Engineer: The target is archaemetzincin from Methanopyrus: MKLCLVAFDGRIPMLSSIVDRFEEHVSEYLGEVKVKKKRAKLPEHAYSKVRGQYLARALLDTLRGMKGEYDRVLGLTSEDLYAPGLNFVFGQARCPGREAVVSVARLLDPDPELYLERVVKELTHELGHTFGLGHCPDRNCVMSFSSSLLEVDRKSPNFCRRCTELLQRNLKRGG

The starting nanobody, numbered sequentially along its chain, is: QVQLQESGGGLVQAGGSLRLSCAASGNISSLYAVGWYRQAPGKEREFVAAILRNGDTSYADSVKGRFTISRDNAKNTVYLQMNSLKPEDTAVYYCASESRKYWGQGTQVTVSS

A model of the two together, with the target as the first chain:
């Protein structure tokens, strides 16, 4: 499995640590995983001055243009994100699809372990969507919907048994 | 396996200084980060400071400018230099590593006014 992690800016704290922890974590589910780091430019036209936020889908569209043989392309940004009808989102993904994006803007904490845990949870959540997983009713599952940091902090970084089975089935669908 | 041992706590007057040490044993090369946490009686444990393997540091707002975390890799030891101590810094100080899986026994810091 080849993953590309794309930084949209140079202000993402502990980016190398995020990559290492995420690679280790998802390899438990995806088998051998190789993660390549790349950079992309934030889509200037997608910034809302009134909100102080970028439209999340525009970042997904930018990632669609990324060249290379990657099974998944995951963007990270320090900028805050929104989607139509929502005040903000922690991330967004094609479901199913190749691209996802996560903002660290609302995940920051002075405790580096709490920050890394939050970012890995949200990356794992959006990766699950790229494999066609929807939101899970199990509040401890990484696929549960989170609208606040409290909800992010309460859930596990792990897929529940049902979501793990769905993920494994979707990994095999190419046959 | 990693074992952590804190030392350097004690009684100090307000405005004084202490240096805490966290000596690690075992496979130190597997440690990603070492952090200091503290717990006052009847309160939840709170983050104080951390140092990552690459040398980056982070501090709780309540201690910025007064506390400095550092590391001596040759001795497998992390230090917390605490200056300008206040009575509200009184707590048991713990060091922890690896997603807060490994904890020391704690060292008492008491700041009298």
């Amino acid at each position: 499995m080849k993953l590309c992690l794309v930084a949209f800016d140079g202000r993402i704290p502990m980016l190398s640590s995020i990559v290492d922890r995420f690679e280790e974590h998802v390899s438990e589910y995806l088998g051998e995983v190789k993660v390549k780091k790349k950079r992309a430019k934030l889509p200037e036209h997608a910034y809302s001055k009134v909100r102080g936020q970028y439209l999340a889908r525009a970042l997904l569209d930018t990632l669609r243009g990324m060249k290379g043989e990657y099974d998944r392309v995951l963007g990270l940004t320090s900028e805050d994100l929104y989607a139509p009808g929502l005040n903000f989102v922690f991330g967004q993904a094609r479901c199913p699809g190749r691209e996802a994006v996560v903002s660290v803007a609302r995940l920051l904490d002075p405790d580096p372990e709490l920050y890394l845990e939050r970012v890995v949870k949200e990356l794992t959540h959006e990766l699950g969507h790229t494999f066609g997983l929807g939101h899970c009713p199990d509040r401890n599952c990484v696929m549960s919907f989170s609208s606040s940091l409290l909800e992010v902090d309460r859930k596990s970084p792990n897929f529940c048994r049902r979501c793990t089975e769905l993920l494994q089935r979707n990994l095999k669908r190419g046959g | 396996q990693v074992q952590l041992q804190e030392s350097g706590g004690g009684l100090v007057q307000a405005g004084g200084s202490l240096r805490l040490s966290c000596a690690a044993s075992g496979n130190i090369s597997s440690l990603y980060a070492v952090g200091w946490y503290r717990q006052a009686p009847g309160k939840e444990r709170e983050f104080v400071a951390a140092i990552l393997r690459n040398g980056d540091t982070s501090y709780a707002d309540s201690v910025k400018g007064r506390f400095t975390i550092s590391r001596d890799n040759a001795k497998n030891t992390v230090y917390l230099q605490m200056n300008s101590l206040k009575p509200e810094d009184t707590a048991v100080y713990y060091c922890a590593s690896e997603s807060r899986k490994y904890w020391g026994q704690g060292t008492q810091v008491t700041v009298s006014s």

Where does it sit?

Analyst: Against the target's loop residues M14, P110 and D111, and its helical residues around S17, R21, P112 and E113. The nanobody's framework Y37 and F47 cover the target's P110 to P112 stretch, with the CDR loops around them. Every structure and outcome here is a computed prediction, untested by experiment.

Engineer: What comes of A to F at position 33 in CDR1, with S to H at position 99 in CDR3?

Analyst: Predicted affinity rises, making this the baseline. A33 only grazes the target's E113, whereas F33 packs against it and P112. H99 keeps serine's hydrogen bonds to the target's R21 and E113 and adds packing on R21. Both larger side chains cover more surface, so either could be responsible.

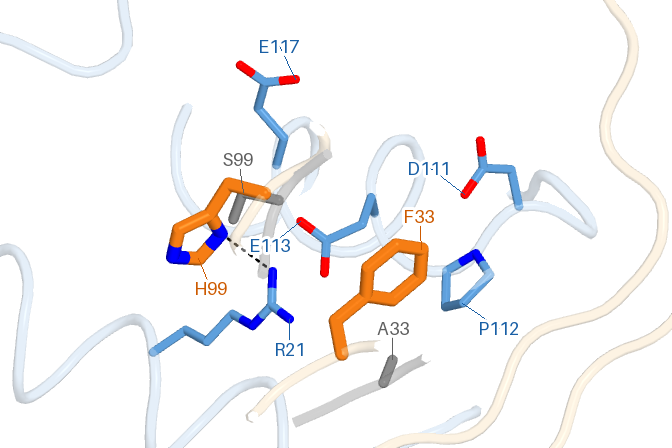
A33F and S99H near the target's R21, P112 and E113, with old side chains gray, new ones orange and target residues blue. Throughout, dashed lines are the polar contacts of just the one model drawn; a bond that most other predictions lack is treated as absent in the text.

Engineer: And D to P at position 56, with S to Y at position 58, both in CDR2?

Analyst: Predicted affinity falls, and no reliable pose emerges. D56 hardly reaches the target's M14 and S17, but S58 hydrogen-bonds to its P110 backbone and packs on P112. Tyrosine may be too long for that bond, or proline may distort the loop.

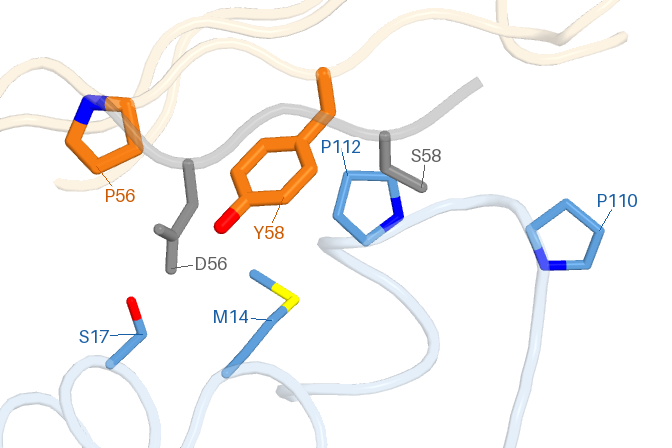
D56P and S58Y near the target's M14, S17, P110 and P112.

Engineer: What about L to R at position 52, in CDR2?

Analyst: Predicted affinity falls sharply, leaving the pose uncertain. L52 rests on the target's M14 and P112, a nonpolar patch that probably suits leucine better than a long, charged side chain.

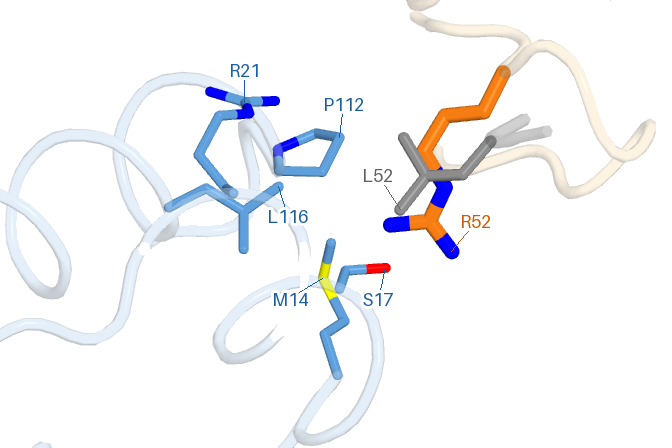
L52R beside the target's M14 and P112.

Engineer: F to V at position 33?

Analyst: Predicted affinity holds about level, so the baseline keeps F33. Valine still packs on the target's E113, but both it and the binder's S58 lose touch with P112. The aromatic ring seems dispensable at this stage.

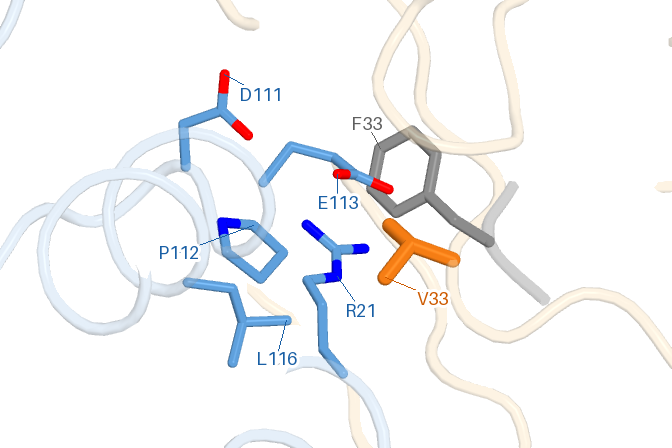
F33V beside the target's P112 and E113.

Engineer: D to T at position 56, with E to S at position 98 in CDR3?

Analyst: A large rise in predicted affinity makes this variant the baseline. T56 has no steady contact, and S98, unlike glutamate, just brushes the target's R21 and E113. The pose shifts, however: the binder's Y32 gains packing on the target's S17 and a hydrogen bond to D20, while the binder's S58 moves its packing from P112 to P110. Shedding negative charge may help the nanobody settle on this acidic surface, though neither replacement can be credited alone.

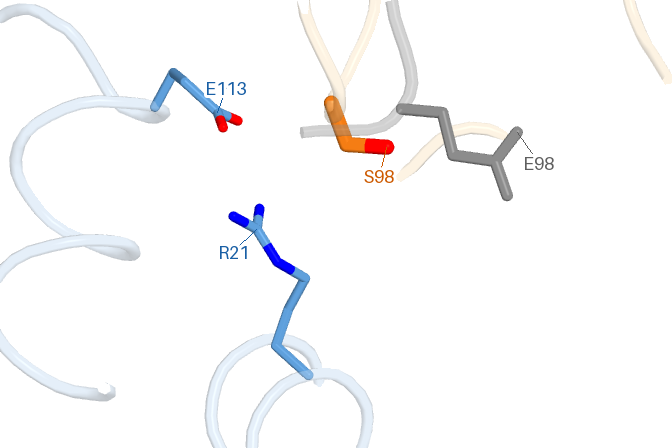
E98S near the target's R21 and E113, with the old binder overlaid on the new pose.

Engineer: Y to R at position 32 in CDR1, with A to S at position 50 in CDR2?

Analyst: Predicted affinity falls steeply, without a dependable pose. In the baseline, Y32 packs on the target's S16 and S17 and bonds to D20, while A50 sits on P112. Losing the ring could hurt, as could putting a hydroxyl against nonpolar proline.

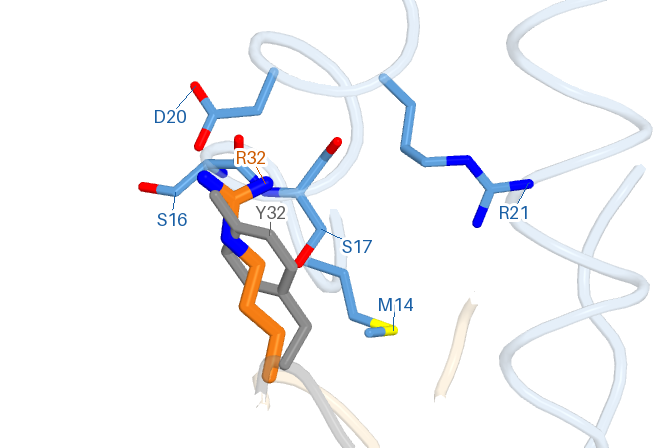
Y32R near the target's S16, S17 and D20, overlaid on the baseline pose.

Engineer: F to Y at position 33, with S to E at position 98?

Analyst: There is a large fall in predicted affinity, and the placement becomes unclear. F33 now packs on the target's M14, P112 and E113, where an added hydroxyl may fit poorly. Glutamate at 98 also restores a negative charge near the target's E113.

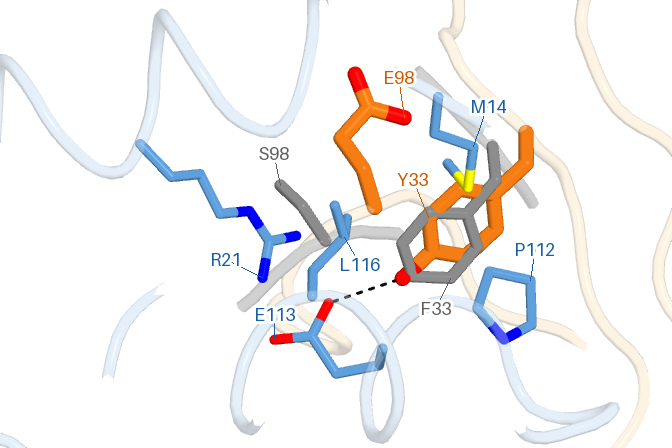
F33Y and S98E near the target's M14, R21, P112 and E113.

Engineer: And Y to R at position 32 on its own?

Analyst: Predicted affinity falls. Arginine keeps the packing on the target's S17 and turns the D20 hydrogen bond into a salt bridge, but loses S16. An exposed salt bridge may not repay the cost of ordering a flexible side chain. The fall is milder than with serine at 50, suggesting that serine adds its own penalty.

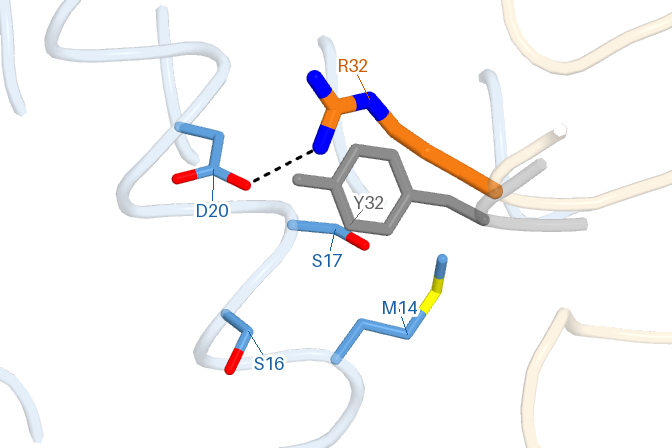
Y32R beside the target's S16, S17 and D20.

Engineer: L to G at position 52, with S to G at position 58?

Analyst: Predicted affinity falls a long way, and no convincing pose remains. Glycines remove the side chain covering the target's M14 and P112 and the hydroxyl available to its P110 backbone. They may also loosen CDR2.

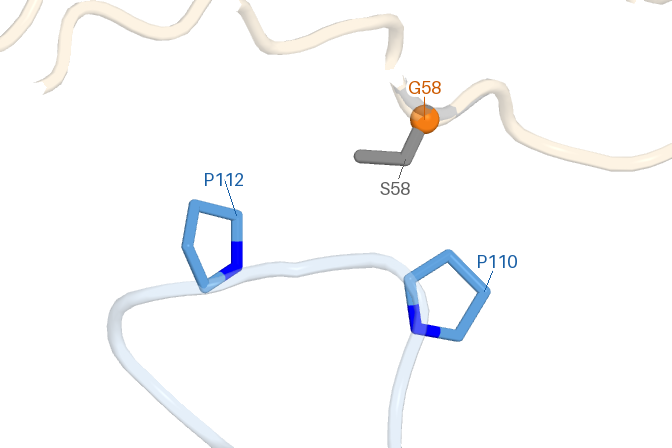
S58G near the target's P110 and P112, overlaid on the baseline pose.

Engineer: A to F at position 50, with L to M at position 52?

Analyst: Again predicted affinity falls heavily, with the pose in doubt. A50 and L52 both pack on the target's P112. The replacements stay hydrophobic, so shape is the likelier problem: phenylalanine may crowd the proline, and methionine lacks leucine's branching.

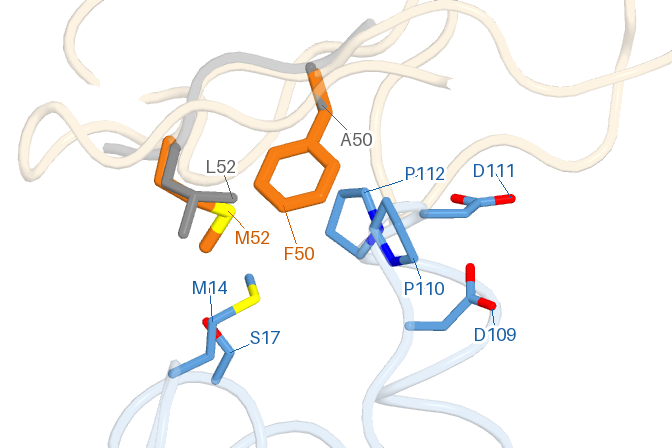
A50F and L52M near the target's M14 and P112, overlaid on the baseline pose.

Engineer: S to G at position 98, with H to T at position 99?

Analyst: Predicted affinity falls substantially. G98 brushes the target's R21 and E113 as serine does, but T99 gives up histidine's packing on R21 and only skims E113. The binder's S58 also stops packing on the target's P110. Lost packing or a floppier CDR3 could explain it.

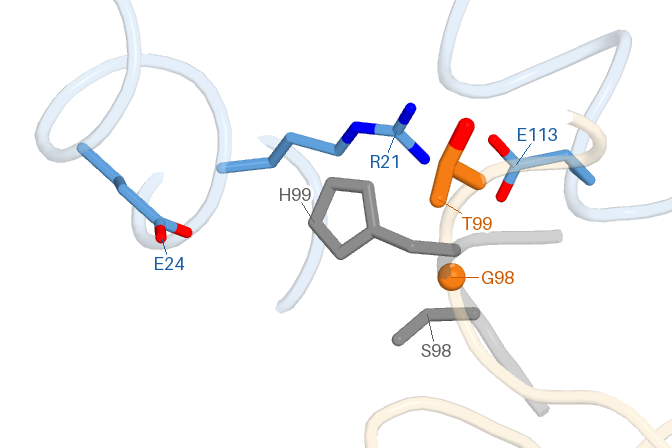
S98G and H99T near the target's R21, E24 and E113.

Engineer: F to M at position 33, with S to V at position 58?

Analyst: The fall in predicted affinity is large, and the variant has no trustworthy pose. Valine has no hydroxyl to offer the target's P110 backbone, and methionine may cover M14, P112 and E113 less snugly than the ring.

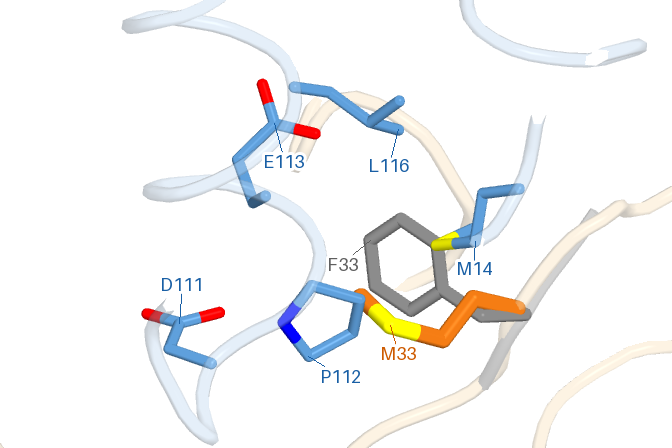
F33M near the target's M14, P112 and E113, overlaid on the baseline pose.

Engineer: Y to T at position 32, with S to G at position 58?

Analyst: Predicted affinity falls far below the baseline, with no settled pose. Threonine may not reach the target's D20 as tyrosine does, and glycine again removes the hydroxyl near P110. Every replacement at 58 has a partner, so serine's importance remains an inference.

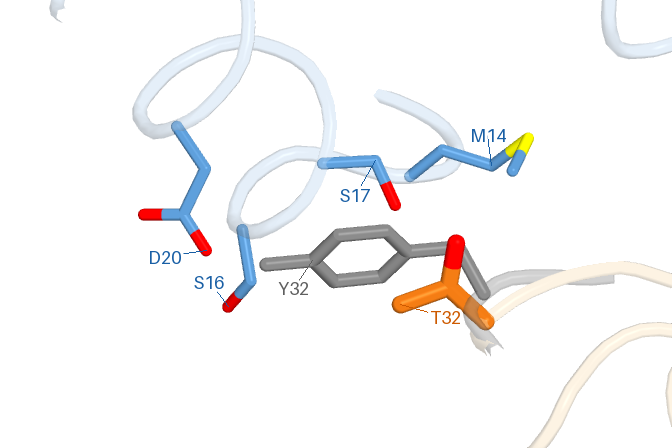
Y32T near the target's S16, S17 and D20, overlaid on the baseline pose.

Engineer: Y to I at position 59 in CDR2, with S to M at position 98?

Analyst: Predicted affinity falls markedly, and the pose is unresolved. Y59 only grazes the target's P110, and S98 its R21 and E113, so these contacts don't explain the loss.

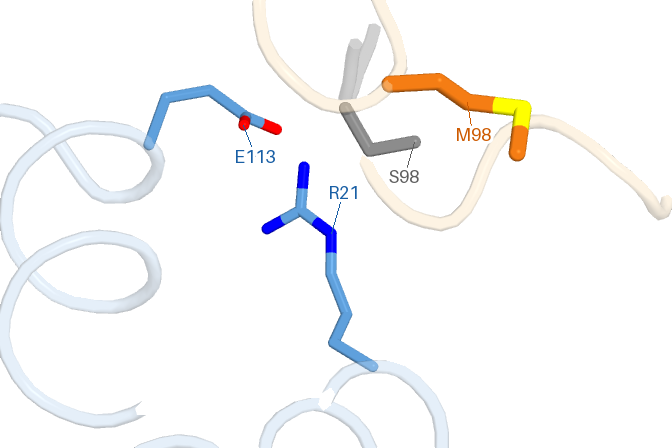
S98M near the target's R21 and E113.

Engineer: F to N at position 33, with A to S at position 50?

Analyst: This brings a steep fall in predicted affinity and no credible pose. Both original side chains lie on the target's P112, whose nonpolar ring offers polar groups nothing to replace the water they would shed.

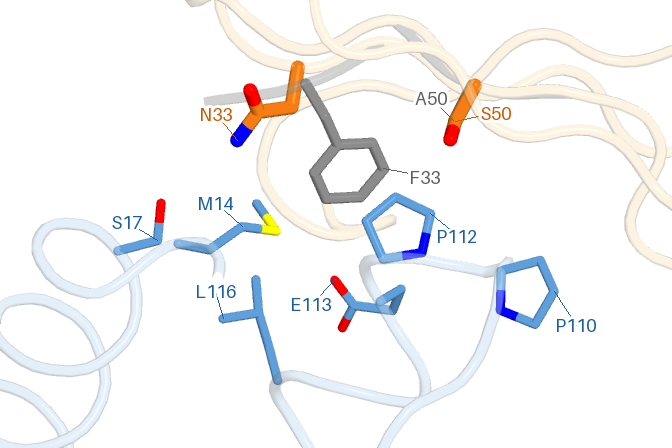
F33N and A50S near the target's M14, P112 and E113, overlaid on the baseline pose.

Engineer: Y to D at position 32?

Analyst: Predicted affinity rises, and D32 joins the baseline. It trades tyrosine's packing on the target's S16 and S17, and its bond to D20, for a hydrogen bond to S17. The binder's H99 also gains a backbone hydrogen bond to the target's E113. A short acceptor may suit the serine hydroxyl and let CDR3 seat better.

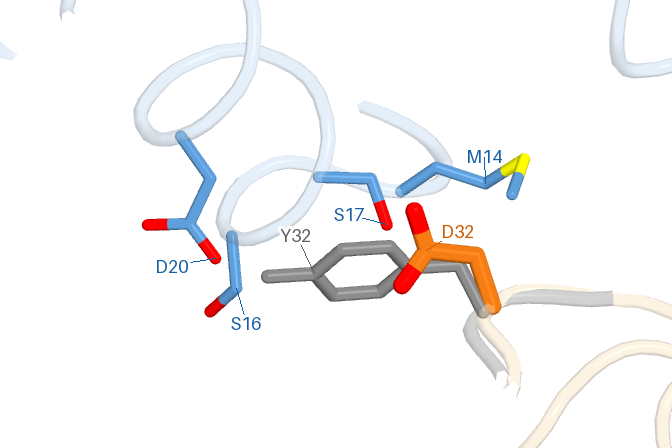
Y32D beside the target's S16, S17 and D20.

Engineer: D to F at position 32, with L to I at position 52?

Analyst: Predicted affinity falls sharply, and the placement turns uncertain. Phenylalanine cannot keep aspartate's hydrogen bond to the target's S17. Isoleucine branches nearer the backbone than leucine and may fit M14 and P112 less well.

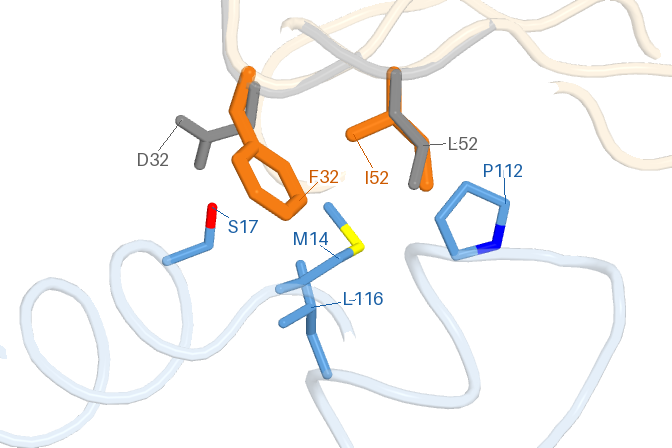
D32F and L52I near the target's M14, S17 and P112, overlaid on the baseline pose.

Engineer: Y to G at position 59, with R to E at position 100 in CDR3?

Analyst: Predicted affinity falls greatly, with no firm pose. R100 forms a salt bridge with the target's D111 and packs on E113, so glutamate would face like charges. Y59 barely meets the target's P110, but glycine there may destabilize the binder's strand.

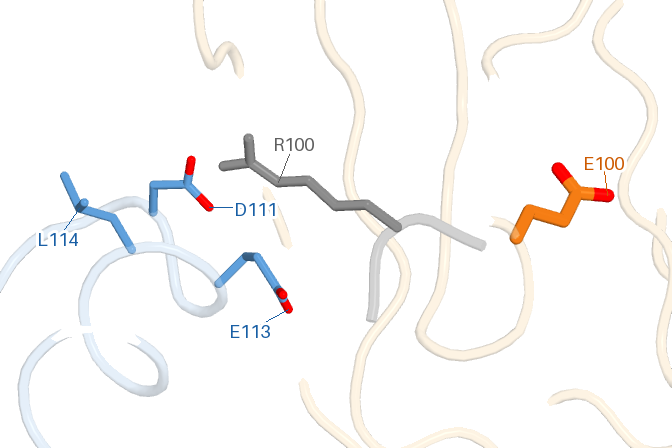
R100E near the target's D111, E113 and L114, overlaid on the baseline pose.

Engineer: Which design comes out best?

Analyst: The one carrying D32, F33, T56, S98 and H99. Its predicted affinity is far above the start's, and its interface is confidently modelled: QVQLQESGGGLVQAGGSLRLSCAASGNISSLDFVGWYRQAPGKEREFVAAILRNGTTSYADSVKGRFTISRDNAKNTVYLQMNSLKPEDTAVYYCASSHRKYWGQGTQVTVSS

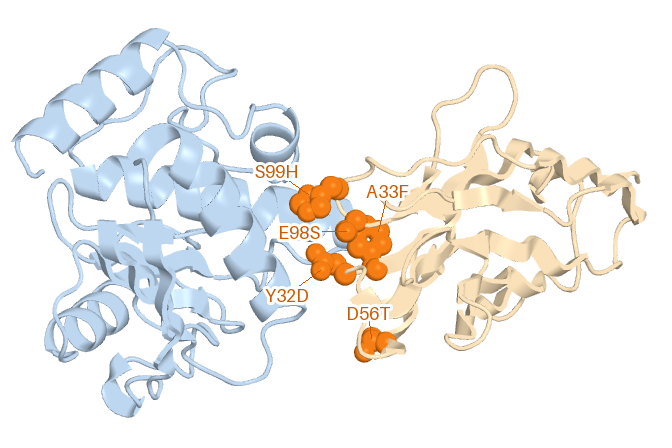
The final complex, with the target pale blue, the binder pale orange and changed side chains as orange spheres.

Engineer: What does this target want from a binder?

Analyst: The predictions favor nonpolar cover for the target's P112 and M14, supplied by the binder's F47, small A50, L52 and F33, though valine at 33 does about as well in an earlier baseline. Around that core, they favor the binder's Y37 and positively charged R100 on the target's D111, S58 on the P110 backbone, H99 against R21 and E113, and a short acceptor, D32, at S17. Small, neutral T56 and S98 are favored as a pair.

They disfavor arginine at binder positions 32 and 52. Judging from paired replacements, they also argue against polar groups facing the target's P112, bulk at binder position 50, losing serine at 58, and acidic side chains at 98 or 100.